# Fitting a helical minibinder to an FMN-binding protein

An exposed β-sheet poses an awkward chemical problem. Where greasy side chains lie beside charged ones, a binder has to cover the former without stripping water from the latter and offering nothing in return. This site, on a pyridoxamine 5'-phosphate oxidase-related FMN-binding protein from Thermomonospora, presented just such a mixture.

Target sequence: MPSSLTVPDRFPAAADAPRRRIQRLRSAESLRLAGTSPLGRLVFNLYGVPTIRPVNHIVEGEDIIFRTHGDSAVVEALGTGEMLVAYEVDHFDLDARLGWSVVINGTARRVLDVREAARYLALTDPWLDNGRDKNYVIRIRPKLVFGFQVVPDEE

Starting 65-residue binder: MSDDDFSSISPESIAIAIAFLKEFLRDNPDLDPDERAFFREFIDFLEKLLSAIIRFRREARRLLQ

Computed backbone of the complex, before any changes:
């Protein structure tokens, strides 16, 4: 990779800086953390081309739920079926040099059951008032969940 | 979020995640092999994602000119 995207040279640890450790996250903790940050990056295949879109989501149960427009690239790729997707959510505090990253591999499908869709729409009500045209509810059911967290090392 | 909002997705957090993982692996040569494999696969995914975001941002900028 070009060096312009390398981070370590821009954030060198001072000799007396607090030590940090990385820990692998269990699936449940990864999903909990993903639920604390509403913006993720959805990766899917649109007509044979790898495609990435930002998505605002919630975590409900073990599933990732988001809303989108009927004419979105996500809906176009999904059609009436189910598709394999990857989903990445992260949060890093550059000053504290702490954070986490979660990657989910799973399947995406539009929620077609009226009662189920209504329940998910209700769970996202705070910004639904402004998003009448985002009435397509998409659910990602995780198959594999990967996560890590950078935490302070309690000397 | 529209299709052209892709440029608002910062690749820097992904680059930061990769850097933390690589530093961690470098600083922990005695890491359990299963754990090392896990983090190496995580790095592989993030590097592919980063490359894809950069490619899409370059292509989007090109089409707007």
């Amino acid at each position: 990779m070009p060096s312009s995207l390398t981070v370590p040279d821009r954030f060198p640890a001072a000799a007396d800086a607090p030590r940090r450790r990385i820990q692998r996250l269990r699936s449940a903790e990864s999903l909990r953390l993903a639920g604390t940050s509403p913006l993720g990056r959805l990766v899917f295949n649109l007509y044979g081309v790898p495609t990435i879109r930002p998505v605002n989501h919630i975590v409900e149960g073990e599933d990732i739920i988001f809303r989108t427009h009927g004419d979105s690239a996500v809906v176009e790729a999904l059609g009436t079926g189910e598709m394999l997707v990857a989903y990445e959510v992260d949060h890093f505090d550059l000053d504290a040099r702490l954070g986490w990253s979660v990657v989910i591999n799973g399947t995406a499908r539009r929620v077609l059951d009226v009662r189920e869709a209504a329940r998910y729409l209700a769970l996202t009500d705070p910004w639904l008032d402004n998003g009448r045209d985002k009435n397509y509810v998409i659910r990602i059911r995780p198959k594999l969940v990967f996560g890590f967290q950078v935490v302070p090392d309690e000397e | 979020m529209s299709d052209d909002d892709f440029s608002s997705i910062s690749p820097e957090s992904i680059a930061i995640a990769i850097a933390f993982l690589k530093e961690f692996l470098r600083d922990n040569p005695d890491l359990d092999p299963d754990e090392r494999a896990f983090f190496r696969e995580f790095i592989d995914f993030l590097e592919k994602l980063l490359s894809a975001i950069i490619r899409f941002r370059r292509e989007a900028r090109r089409l707007l000119q």

All structures and effects on binding were computed, and none was measured. A script chose the changes, always in the binder. Each candidate was built on and compared with the reference, the best design so far, and its changes were discarded unless it became the new reference.

## 1. Ala17Asn + Phe38Asp

Ala17, in the binder's second helix, rested on target Phe92 and Phe148, while Phe38, in the third, lay against target Arg24 and Phe146. The predicted interaction lost much of its strength. No reliable pose emerged, but putting polar groups against aromatic rings probably cost hydrophobic contact.

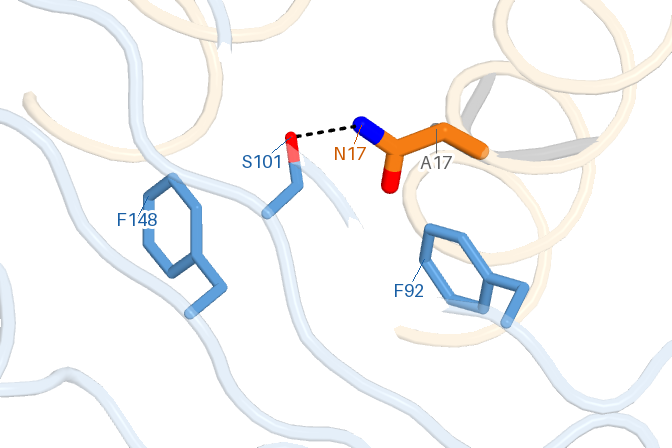
Ala17Asn near target Phe92, Ser101 and Phe148, with the old side chain gray, the new one orange and target residues blue. Here and below, any dashes link polar atoms that lie close in one sampled model; only those that persist from model to model count as bonds in the text.

## 2. Asp3Trp + Phe38Arg

Asp3, in the first helix, had no steady partner, whereas Phe38 covered target Arg24 and Phe146. This binder was predicted to stick far worse than the reference, and its placement was uncertain. Both charges had now fared badly at position 38, suggesting a preference for the neutral ring, though neither was tested alone.

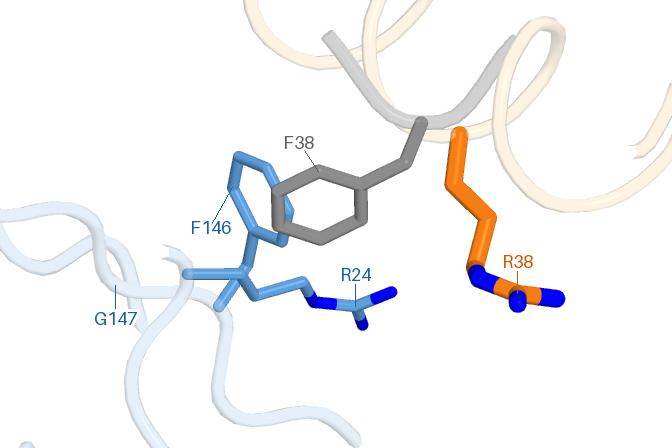
Phe38Arg near target Arg24, Phe146 and Gly147.

## 3. Leu21Met + Glu35Arg

Leu21 nestled against target Ile22 and Phe148, and Glu35 formed a salt bridge with target Arg24. The computed affinity trailed the reference's by a wide margin. The pose was unresolved, but turning an attractive charge pair into a repulsive one was a plausible cause.

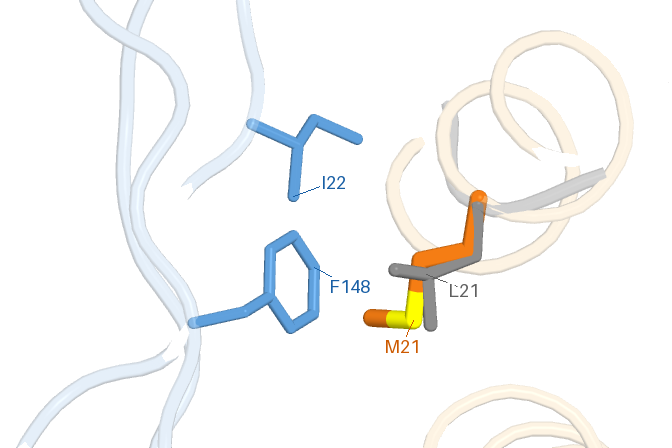
Leu21Met near target Ile22 and Phe148, with the variant laid onto the earlier design's pose.

## 4. Ala17Val + Ala52Tyr

Ala17 sat against target Phe92 and Phe148, while Ala52, in the third helix, only grazed target Ile52. Carrying these changes, the binder was expected to attach less firmly, and it had no dependable pose. Valine kept position 17 nonpolar, so crowding there, or from the bulky tyrosine, may have been responsible.

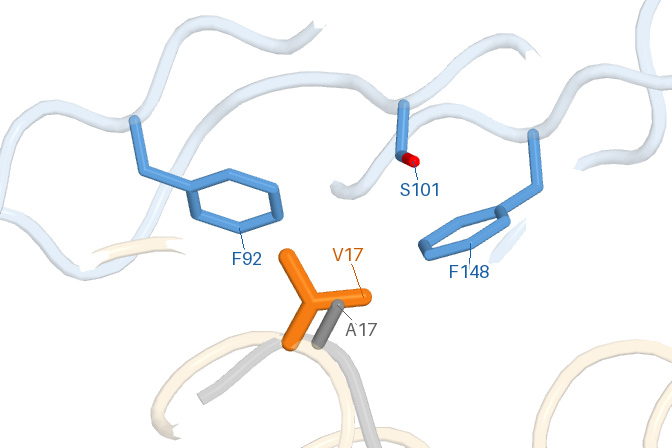
Ala17Val near target Phe92, Ser101 and Phe148.

## 5. Phe24Ala + Phe42Trp

Phe24 leaned on target Ile22, and Phe42 spread across target Ser101, Val103, Phe146, Gly147 and Phe148. The modelled interaction weakened sharply, leaving the arrangement unclear. Alanine could have opened a gap, while tryptophan could have overfilled a hollow suited to phenylalanine.

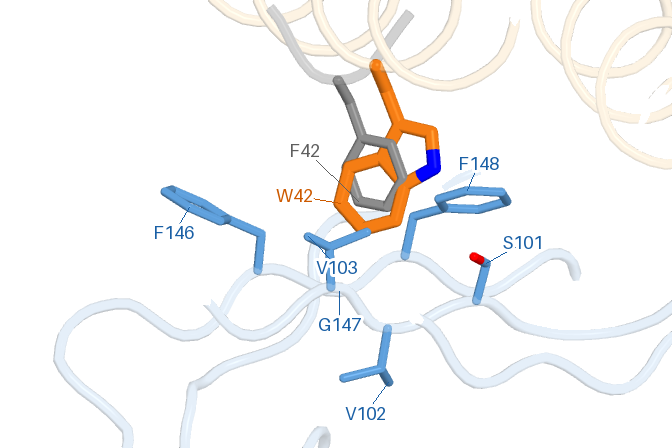
Phe42Trp near target Ser101, Val103, Phe146 and Phe148.

## 6. Ser10Tyr + Leu50Asp

Ser10, in a loop, hydrogen-bonded through its backbone to target Arg41, and Leu50 had no consistent target contact. The binder was predicted to stick worse than the reference and could not be placed with confidence. Tyrosine could in principle keep a backbone bond, so the lost stability may have come from a distorted loop or from aspartate, a poor helix former.

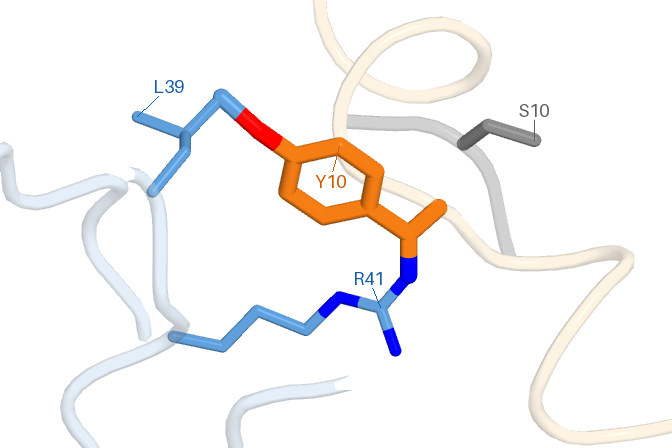
Ser10Tyr near target Leu39 and Arg41.

## 7. Ile9Leu + Glu23Phe

Loop residue Ile9 touched target Arg41, Arg53 and Pro54, while Glu23, in the second helix, brushed target Arg20. The predicted affinity exceeded that of the reference, and this candidate replaced it.

Leu9 settled against target Ile52 and Pro54. Phe23 reached Phe11 and Pro12 in a target loop, and binder Phe20 also picked up that Phe11. Extending the aromatic cluster was a likely benefit, although the leucine could have contributed too.

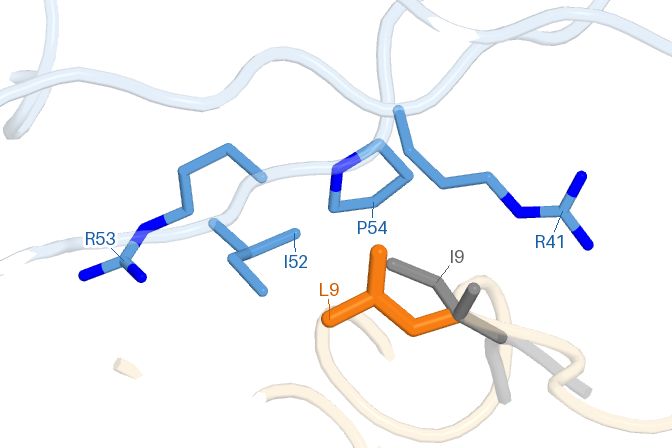
Ile9Leu near target Arg41, Ile52, Arg53 and Pro54.

## 8. Glu12Asn + Ser13Glu

In the second helix, Glu12 skimmed target Leu5, and Ser13 hydrogen-bonded to target Arg41 and Asp90. With these changes, the binder was expected to attach far less firmly.

Asn12 remained peripheral. Glu13 formed a salt bridge with target Arg41 but also pressed against target Asp90, and binder Ile16 lost touch with target Phe92. A small hydroxyl can serve both charged partners, whereas the longer carboxylate probably attracted one and repelled the other.

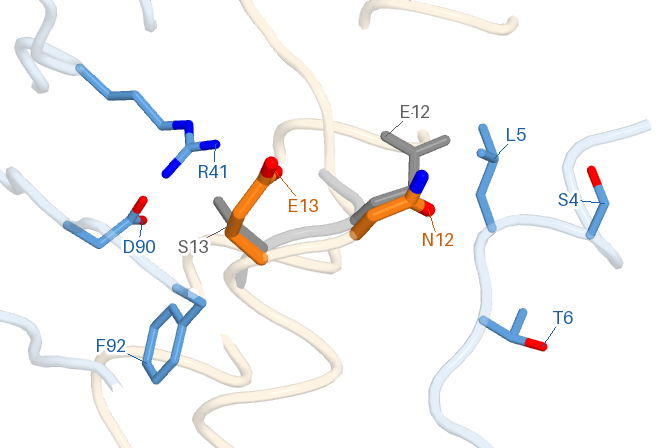
Ser13Glu and Glu12Asn near target Leu5, Arg41, Asp90 and Phe92.

## 9. Ala17Trp + Phe56His

Ala17 faced target Phe92 and Phe148, while Phe56, in the third helix, covered target Pro50, Thr51 and Ile52. The computed interaction fell far below the reference's, with no trustworthy pose. Every larger residue at position 17 had accompanied a loss, hinting at a tight space, though His56 might have shared the blame.

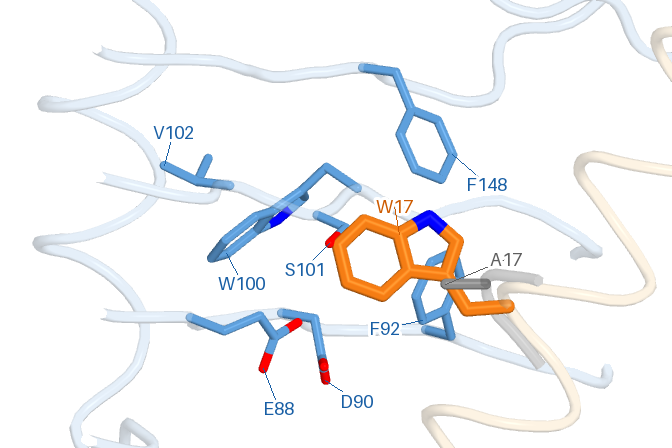
Ala17Trp near target Asp90, Phe92 and Phe148, with the variant laid onto the earlier design's pose.

## 10. Leu21Ile + Phe42Asn

Leu21 contacted target Ile22 and Phe148, and Phe42 filled the neighboring patch around target Val103 and Phe146. This binder was predicted to stick far worse, and its orientation was unsettled. Asparagine presumably left the patch poorly covered, while isoleucine's different branching may have spoiled the fit nearby.

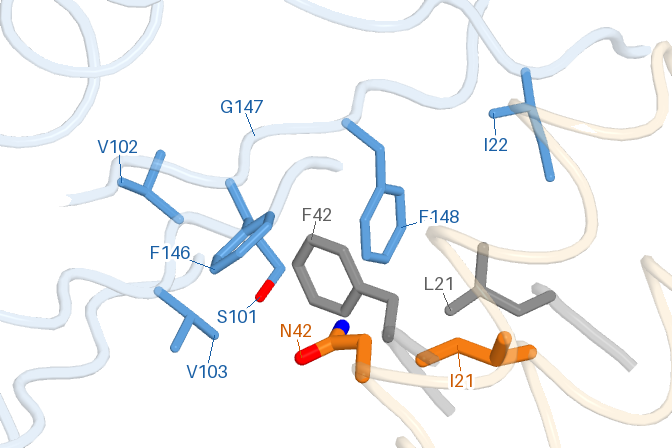
Phe42Asn and Leu21Ile near target Ile22, Val103, Phe146 and Phe148.

## 11. Asp5Asn + Phe24Met

Asp5 made only glancing contact with target Pro54, and Phe24 rested on target Ile22. The predicted affinity trailed far behind the reference's. Without a credible pose the cause stayed open, but flexible methionine may have been a poor substitute for a flat ring.

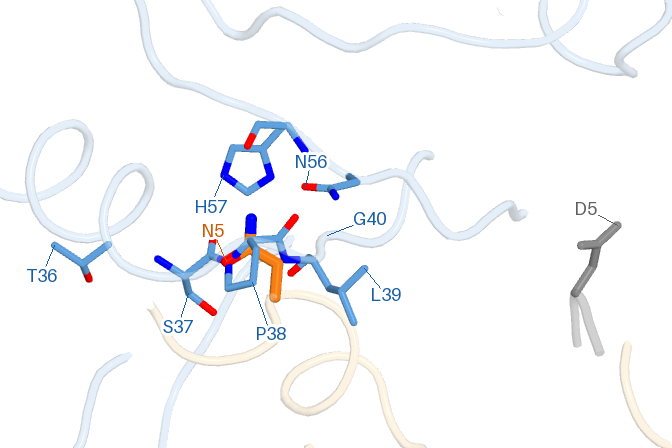
Asp5Asn near target Pro38, Leu39 and Asn56, with the variant laid onto the earlier design's pose.

## 12. Met1Asp + Phe6Gln

Met1 had no steady partner in the reference, and Phe6, in the first helix, just reached target Arg53. So altered, the binder was expected to attach less firmly. Neither new residue engaged the target consistently, and the contacts did not explain the loss.

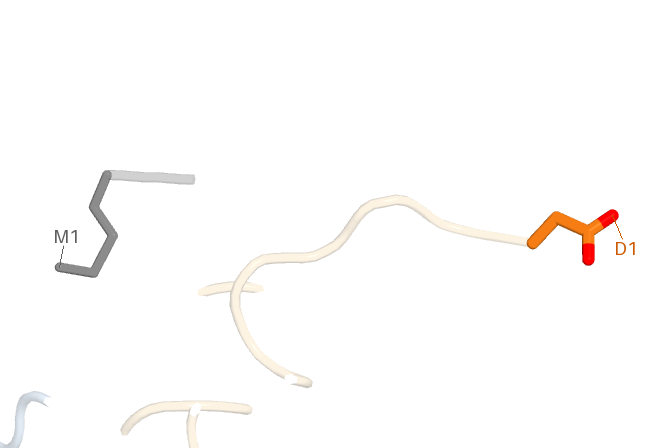
Met1Asp, with the old binder laid onto the new pose and no target residue close enough to draw.

## 13. Leu21Val + Phe24Val

Leu21 and Phe24 both touched target Ile22, with Leu21 also reaching target Phe148. The modelled interaction lost a great deal of strength, and no convincing pose remained. Valine is shorter than either and less comfortable in a helix, so both reach and helix stability may have suffered.

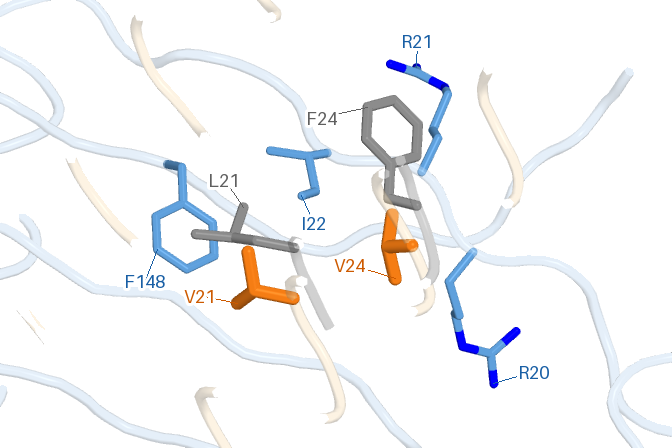
Phe24Val and Leu21Val near target Arg20, Arg21, Ile22 and Phe148.

## 14. Phe20Ile + Glu35Gly

Phe20 lay among target Phe11, Phe92, Arg97 and Val150, while Glu35 paired with target Arg24. The binder was predicted to stick far worse than the reference. Its placement was doubtful, but losing a well-surrounded ring or the salt bridge could each have been costly, and glycine may have loosened the helix.

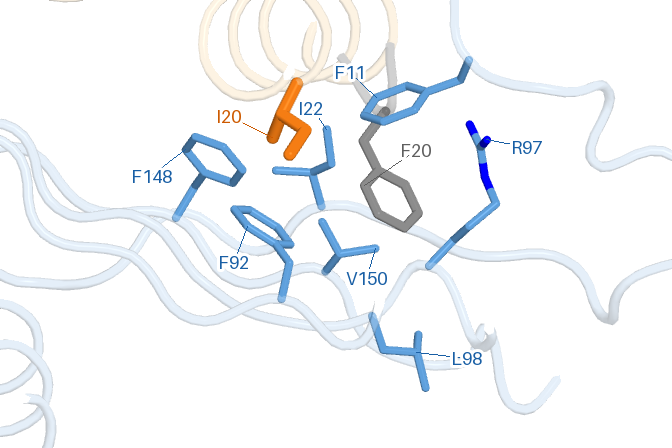
Phe20Ile near target Phe11, Phe92, Arg97 and Val150.

## 15. Ser13His + Leu46Ile

Ser13 bridged target Arg41 and Asp90, and Leu46 lightly touched target Glu88, Ser101 and Val103. The computed affinity fell well short of the reference's, and the pose was uncertain. Like glutamate, histidine may have been too large for serine's niche, though the effect of Ile46 could not be separated.

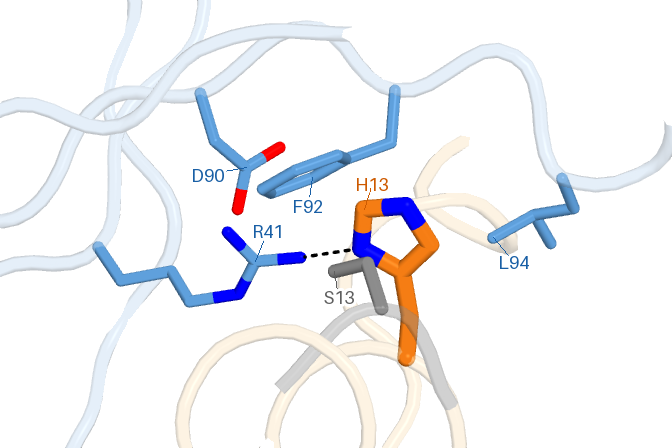
Ser13His near target Arg41, Asp90, Phe92 and Leu94.

## 16. Phe6Ile + Ser8Ala

In the first helix, Phe6 grazed target Arg53 and Ser8 sat against target Pro54. Carrying this pair, the binder was expected to attach more firmly, and it became the reference.

Ala8 kept target Pro54 and added target Leu39, while Ile6 made no lasting target contact. A methyl group plausibly suited those nonpolar neighbors, and the helix, better than a hydroxyl did. Any contribution from Ile6 was not evident in the contacts.

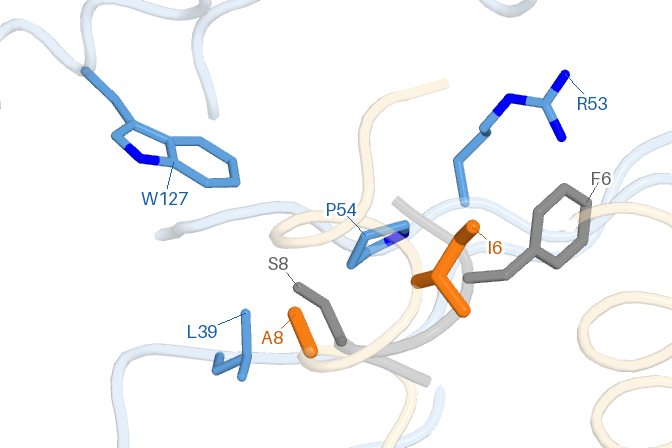
Ser8Ala and Phe6Ile near target Leu39, Arg53, Pro54 and Trp127.

## 17. Phe24His + Ala52Leu

Phe24 lay on target Ile22, and Ala52 scarcely reached target Ile52. The predicted interaction gained strength, making this candidate the reference.

Leu52 spanned target Val43, Pro50 and Ile52, and binder Arg55 gained a hydrogen bond to the backbone of that proline. His24 retained target Ile22, although binder Leu21 lost it. Leucine seemed to fill a space that alanine underused and tyrosine may have crowded. Histidine preserved a flat ring, unlike the earlier alanine, methionine and valine, which may explain why it was tolerated. Neither change was tested alone.

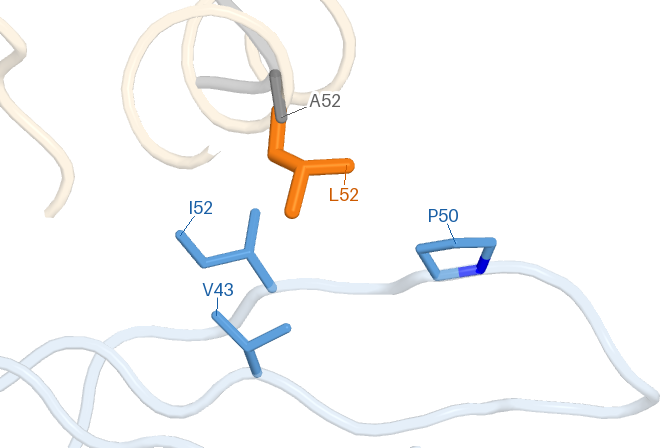
Ala52Leu near target Val43, Pro50 and Ile52.

## 18. Ile16Leu + Leu49Lys

Ile16 fitted against target Phe11, Phe92 and Leu94, and Leu49 against target Ile52 and Glu88. This binder was predicted to stick far worse, with no well-defined pose. Lysine might have paired with the glutamate, but any reward was apparently outweighed, perhaps by burying its charge or by the altered shape at position 16.

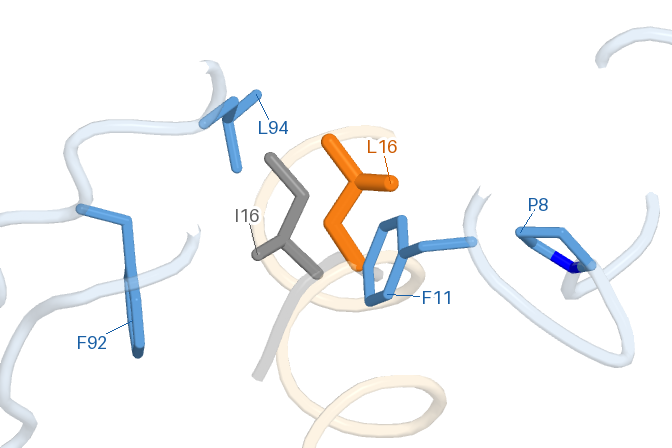
Ile16Leu near target Pro8, Phe11, Phe92 and Leu94.

## 19. Phe39Glu + Phe56Met

In the third helix, Phe39 contacted target Ile22, and Phe56 contacted target Ile52 and Arg53. The predicted affinity roughly equaled that of the reference, which was kept.

Both new side chains only brushed those partners. Binder Met1 gained contact with target Arg53, while binder Ile14 lost target Glu88. The two rings seemed dispensable in this setting, unless compensating effects hid their loss.

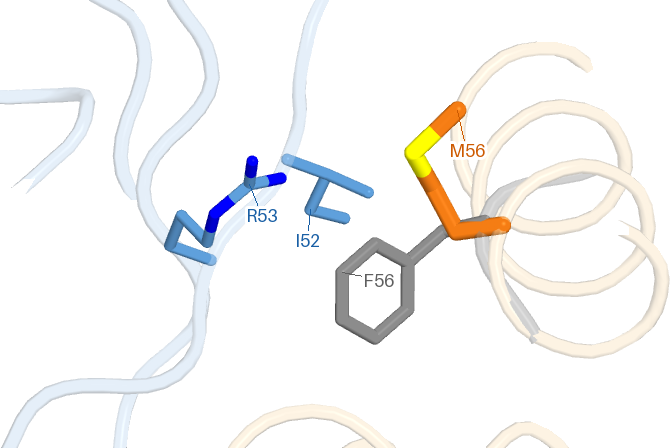
Phe56Met near target Ile52 and Arg53.

## What the predictions favor

The best design was candidate 17, which carried Phe6Ile + Ser8Ala + Ile9Leu + Glu23Phe + Phe24His + Ala52Leu. Its modelled interface was confident, and it was predicted to bind far better than the starting design.

Final sequence: MSDDDISALSPESIAIAIAFLKFHLRDNPDLDPDERAFFREFIDFLEKLLSLIIRFRREARRLLQ

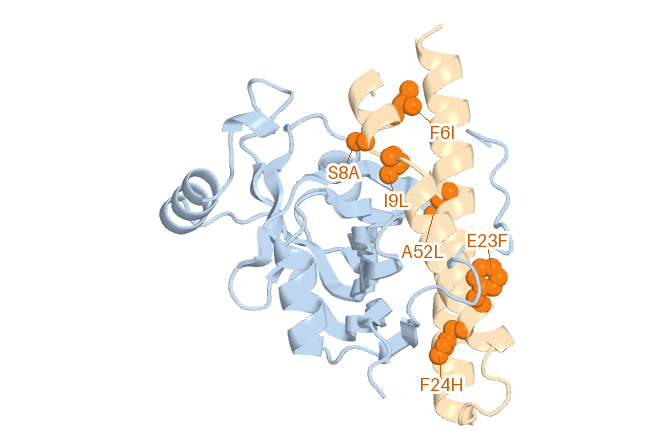
The final complex, with the target pale blue, the binder pale orange and side chains that differ from the start as orange spheres.

Because changes came in pairs, preferences at single positions remained inferences. The predictions favored a closely fitted nonpolar core: binder Phe20, Phe38 and Phe42 over the surface around target Phe92, Val103, Phe146 and Phe148, supported by Ile16, a small Ala17 and Leu21. Leu49 covered target Ile52, and position 24 appeared to need a flat ring against target Ile22. For the target's charges, the favored partners were a small Ser13 between Arg41 and Asp90, the Ser10 backbone at Arg41, and an acidic Glu35 opposite Arg24.

Predicted gains came with added nonpolar contact at the margins: binder Phe23 on target Phe11, Ala8 and Leu9 around target Pro54, and Leu52 on target Val43, Pro50 and Ile52. The things to avoid were extra bulk at binder positions 13, 17 and 42, polar or charged side chains at 38, 42 and 49, and like charges facing target Arg24 or Asp90.